# A minibinder for molybdopterin-guanine dinucleotide biosynthesis protein B

The target was molybdopterin-guanine dinucleotide biosynthesis protein B from Thiohalophilus sp.

Target sequence: MIEAPCPLLGFVGYSGSGKTTLLTQLIALLRERGYQLGVIKHAHHQFDIDYPGKDSYELRHAGASQMLVASQNRWALITETPLQNHDPQLEELIPKLDCDGLDLILVEGFKHAAYTKLEVYRDVVSHSPLYVDDPQIIALITELPTDIDAGLSLLDINNPPAIADFVEAFIQQNRG

Starting binder: MEEGETEEERRERLREFAKAVLHLLFKLLFKLARLIKALGGKDPEKVAEYKRLIEIAKAMKKYYIAIVRAQ

All structures and binding outcomes here were predicted by computation, and none was measured.

## The contacts around target Asp123 and Asp133

The first design changed binder Arg15 to His, His23 to Ser and Ile65 to Tyr. On the target, Arg15 had formed a salt bridge with Asp133, His23 had lain along the Val125–Ser128 loop, and Ile65 had touched Tyr131 and Val132. Predicted affinity fell sharply. No reliable bound structure emerged, so no single change could be blamed.

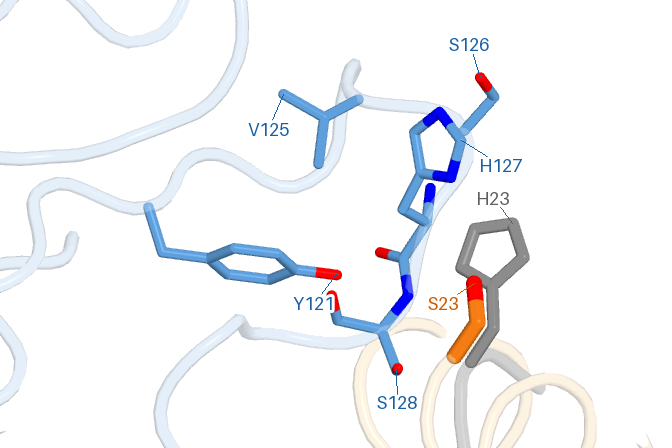
His23 to Ser, overlaid on the earlier pose, with the old side chain gray, the new one orange and target residues, including Val125–Ser128, blue. Here and below, any dashes link polar atoms that lie close in one sampled model; the discussion ignores those that don't recur across predictions.

Again from the start, binder Arg34 went to Tyr, Lys61 to Gly and Val68 to Pro. Arg34 had paired with target Asp123, Lys61 had grazed the surface, and Val68 had touched target Asp133. This design was far less likely to bind, by the model. Its placement was uncertain, perhaps because glycine and proline destabilized the second helix.

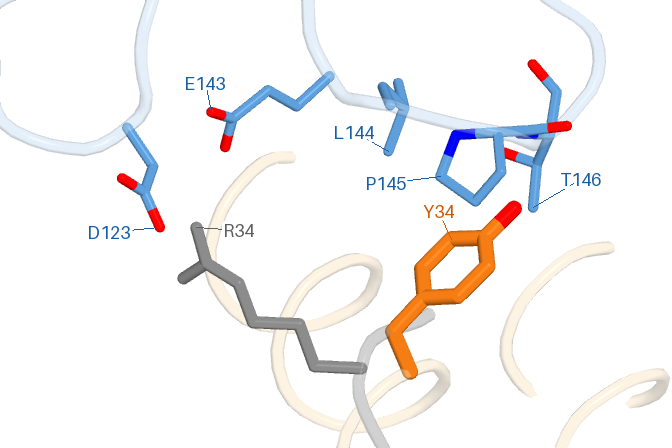
Arg34 to Tyr, overlaid on the earlier pose near target Asp123 and Glu143–Thr146.

Next came binder Arg15 to Phe, Lys27 to Asn and Phe30 to Ser. On the target, Arg15 had held Asp133, Lys27 the backbone of Asp123, and Phe30 a patch of Tyr121, Asp123 and Leu144. The changes were expected to hurt badly. No convincing complex formed, possibly because serine could not cover the patch as the ring had.

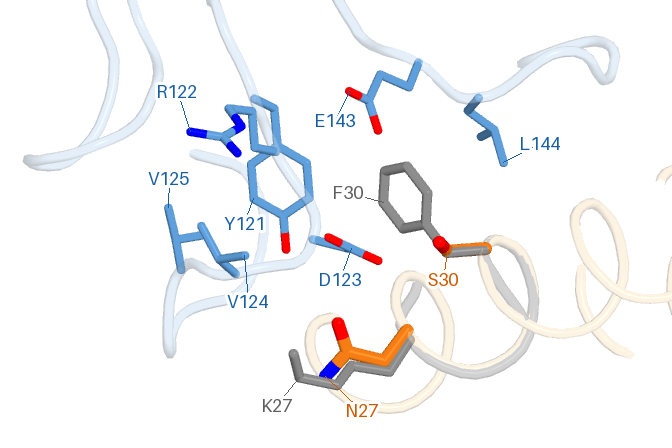
Phe30 to Ser and Lys27 to Asn, overlaid on the earlier pose near target Tyr121, Asp123 and Leu144.

## The second helix and target Asp147–Ala150

Binder Lys51 to Arg and Leu53 to Gln changed two residues with no consistent target contact. Predicted affinity rose, making this the best design so far. Arg51 formed a salt bridge with target Asp147, while Gln53 found no partner. Binder Phe26 also gained target Tyr121 and Leu144, and Lys27 paired with target Asp123. Arginine's longer reach plausibly helped, though neither change was tested alone.

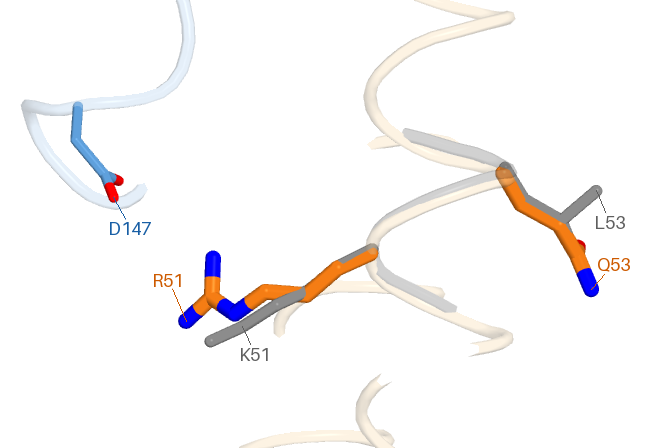
Lys51 to Arg and Leu53 to Gln, with target Asp147.

On that background, binder Lys58 went to Met, Lys62 to Arg and Ile65 to Thr. Lys58 had rested on target Ile148 and Ile65 on Tyr131 and Val132, while Lys62 had no steady partner. The design was predicted to bind more tightly and was carried forward. Met58 covered target Ile148 and Ala150, Arg62 brushed Asp149, and Thr65 kept Val132. Binder Lys61 gained hydrogen bonds to target Tyr131 and Ala150. Methionine probably suited its nonpolar neighbors better than lysine had.

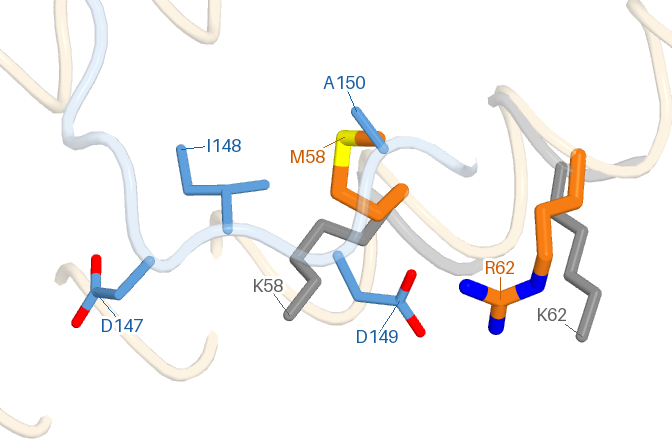
Lys58 to Met and Lys62 to Arg beside target Asp147–Ala150.

## The surface around target Tyr121 and Leu144

Binder Phe30 to Arg, Lys61 to Asn and Val68 to Gly altered the residues meeting the target's Tyr121 patch, Tyr131 and Asp133, respectively. Predicted affinity decreased steeply. The model could not place the binder reliably; a charge on a largely nonpolar patch and a helical glycine were both plausible causes.

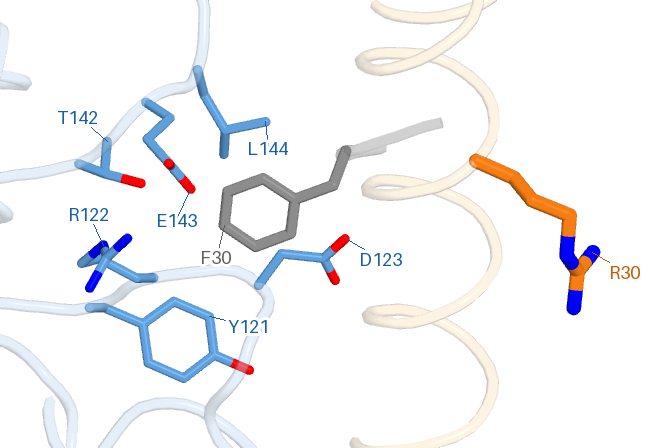
Phe30 to Arg near target Tyr121, Arg122 and Leu144.

Another design changed binder Phe26 to Met, Ile54 to Phe and Met58 to Arg. Phe26 had nestled among target Tyr121, Pro129, Tyr131 and Leu144, and the other two had touched Ile148. Binding was predicted to be much weaker. Met26 lost Tyr131 and Leu144, Phe54 only skimmed target Thr146, and Arg58 reached the backbone of target Asp147 while binder Arg51 lost its salt bridge. Poorer hydrophobic packing may have outweighed the new polar contacts.

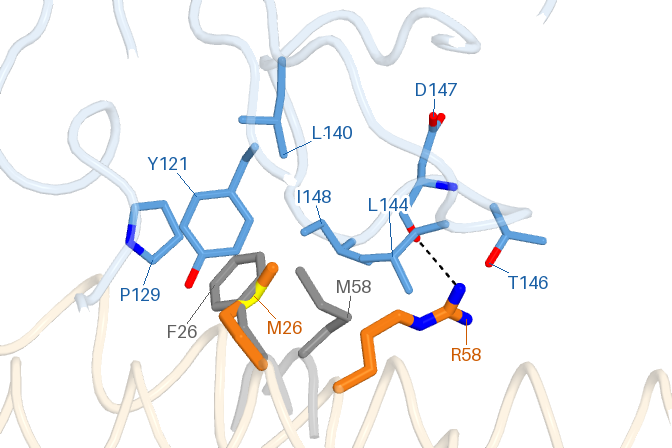
Phe26 to Met and Met58 to Arg, with target Tyr121, Pro129, Asp147 and Ile148.

Binder Lys27, which held target Asp123 by backbone and side chain, then went to Arg, and Ala33, against target Pro145, to Leu. Predicted affinity fell a long way. Leu33 added target Glu143, but Arg27 scarcely reached Asp123, suggesting that lysine fitted there better despite the shared charge.

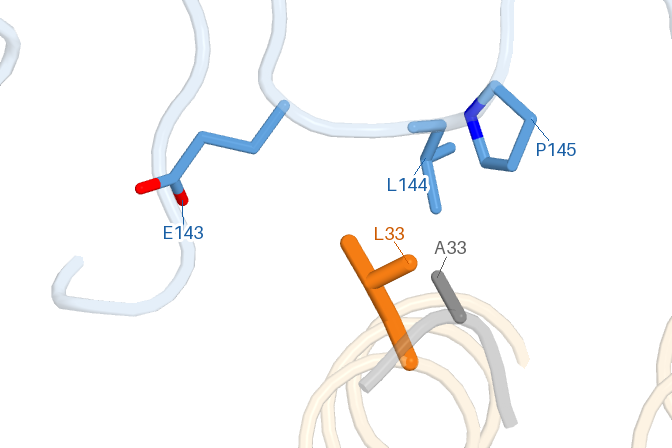
Ala33 to Leu beside target Glu143–Pro145.

Binder His23 to Leu, Phe30 to Asn and Arg51 to Val changed contacts with the target's Val125–Ser128 loop, Tyr121 patch and Asp147, respectively. By the model, binding became far less likely. No dependable arrangement emerged, perhaps because an aromatic anchor and a salt bridge went together.

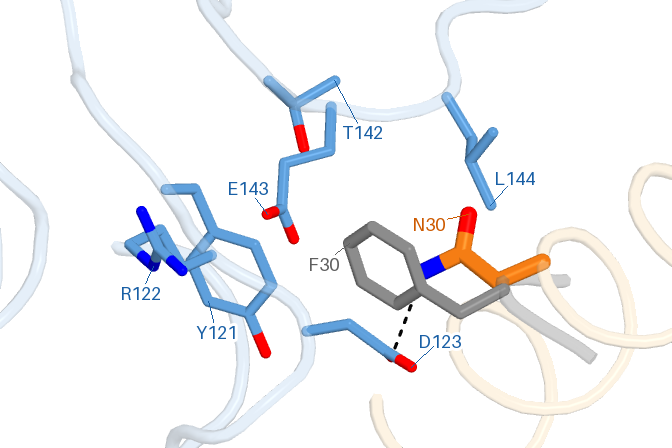
Phe30 to Asn near target Tyr121, Asp123 and Leu144.

## The target's Val125–Asp133 stretch

Binder His23 to Leu recurred with Phe26 to Tyr and Met58 to Lys. The old residues had met the target's Val125–Ser128 loop, the surface around Pro129, and Ile148 with Ala150, respectively. Predicted affinity decreased greatly. Leu23 kept part of the loop and Tyr26 added a hydrogen bond to target Tyr131, but binder Lys58 and Ile54 left Ile148, and Arg51 lost Asp147. That loosening of the second helix may have been the cost.

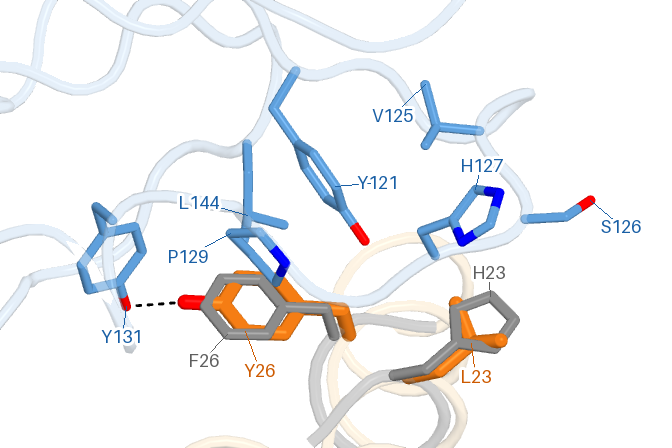
Phe26 to Tyr and His23 to Leu, with target Ser126, His127 and Tyr131.

Then came binder Leu22 to Val, His23 to Tyr and Arg34 to Lys, whose target partners had been Val132, the Val125–Ser128 loop and Asp123. Predicted affinity increased, and all three were kept. Val22 met target Pro129, Tyr23 lay along Ser126–Ser128 without histidine's hydrogen bond to Val125, and Lys34 preserved the salt bridge. Binder Phe26 gained target Leu140, so the helix may have seated more snugly.

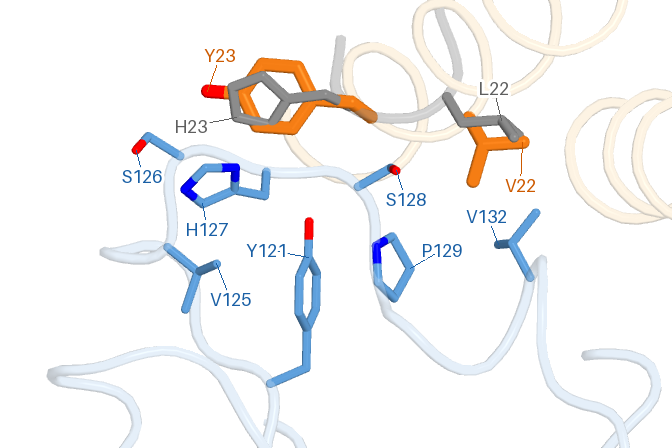
His23 to Tyr and Leu22 to Val near target Ser126–Pro129 and Val132.

Binder Arg15 went to His, Ile54 to Trp and Lys61 to Phe. On the target, Arg15 had held Asp133, Ile54 had touched Pro145 and Ile148, and Lys61 had bonded to Tyr131 and Ala150. The design was predicted to bind far more weakly. Its position was unresolved; the two bulky rings may have crowded the interface.

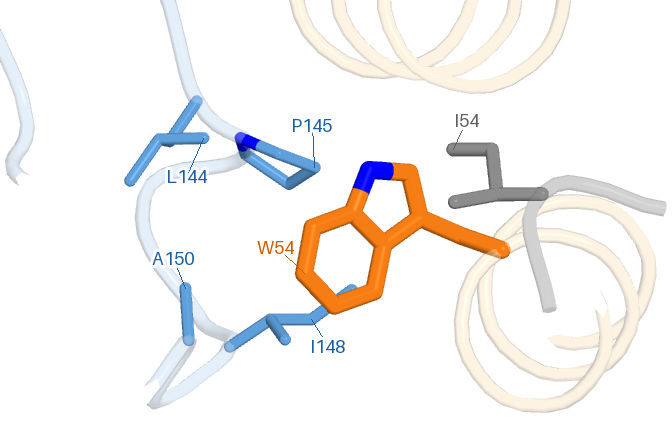
Ile54 to Trp near target Pro145 and Ile148.

Binder Glu3 to Pro, Leu29 to Met and Lys61 to Ala followed. Glu3 had sat in a loop without a target partner, Leu29 against target Leu144, and Lys61 against Tyr131 and Ala150. The set was expected to help and became the best design so far. Met29 kept Leu144, Pro3 and Ala61 made no lasting contact, and binder Val68 regained target Asp133. The contacts did not readily explain the gain, but Lys61's hydrogen bonds appeared dispensable.

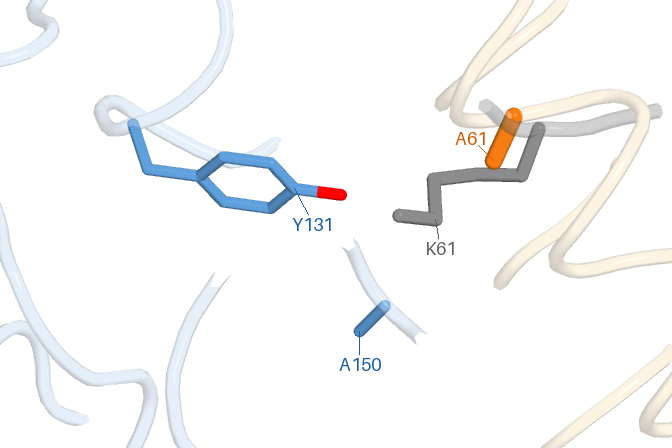
Lys61 to Ala, with target Tyr131 and Ala150.

## The first helix and target Thr142–Pro145

From there, binder Arg15 went to Ala, Ala33 to Arg and Glu55 to Ala. On the target, they had respectively paired with Asp133, grazed Glu143–Pro145 and touched Ile148. Predicted affinity was essentially unchanged, and the changes were not kept. Both alanines lost contact, while Arg33 hydrogen-bonded to the Glu143 backbone and leaned on Pro145, possibly offsetting the losses.

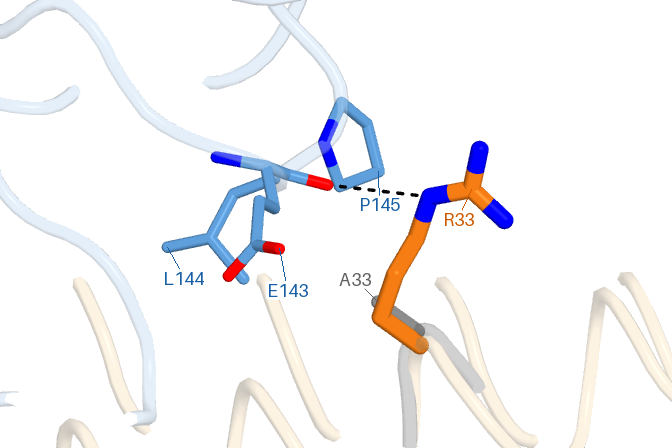
Ala33 to Arg beside target Glu143–Pro145.

Binder Tyr23 to Val, Phe26 to Val and Phe30 to Trp changed the rings covering target Ser126–Ser128 and the surface around Tyr121, Tyr131 and Leu144. Predicted affinity fell. Trp30 added a hydrogen bond to target Thr142, but Val23 lost Ser126, Val26 kept only Tyr121, and binder Lys27 let go of Asp123. The valines were probably too small to replace the rings.

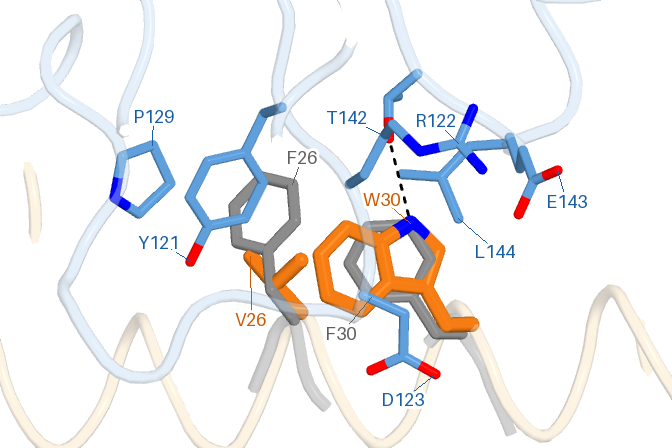
Phe30 to Trp and Phe26 to Val near target Tyr121, Thr142 and Leu144.

## The whole interface

The best design overall was the one that introduced Pro3, Met29 and Ala61, on top of Val22, Tyr23, Lys34, Arg51, Gln53, Met58, Arg62 and Thr65. It was predicted to bind far more tightly than the start, with a confidently modelled interface.

Final binder: MEPGETEEERRERLREFAKAVVYLLFKLMFKLAKLIKALGGKDPEKVAEYRRQIEIAMAMARYYTAIVRAQ

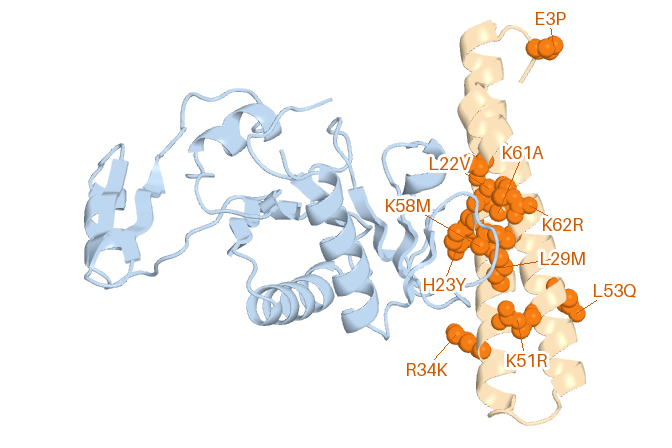
The final complex, with the target pale blue, the binder pale orange and side chains that differ from the start as orange spheres.

The predictions favored an aromatic center on the binder: Phe26 and Phe30 over target Tyr121 and Leu144, and Tyr23 along Ser126–Ser128. Uncharged side chains surrounded it, with binder Val22 and Thr65 on target Val132, Met29 on Leu144, and Met58 on Ile148 and Ala150. Positive binder residues met the target's aspartates: Lys27 and Lys34 at Asp123, Arg15 and Lys19 at Asp133, Arg51 at Asp147, and Arg62 at Asp149.

Because changes always came in groups, individual preferences remained inferences. With that caution, the predictions argued against replacing either central phenylalanine or Lys27, putting a positive charge at binder position 58 or a bulky ring at 54, and introducing glycine or proline into the second helix.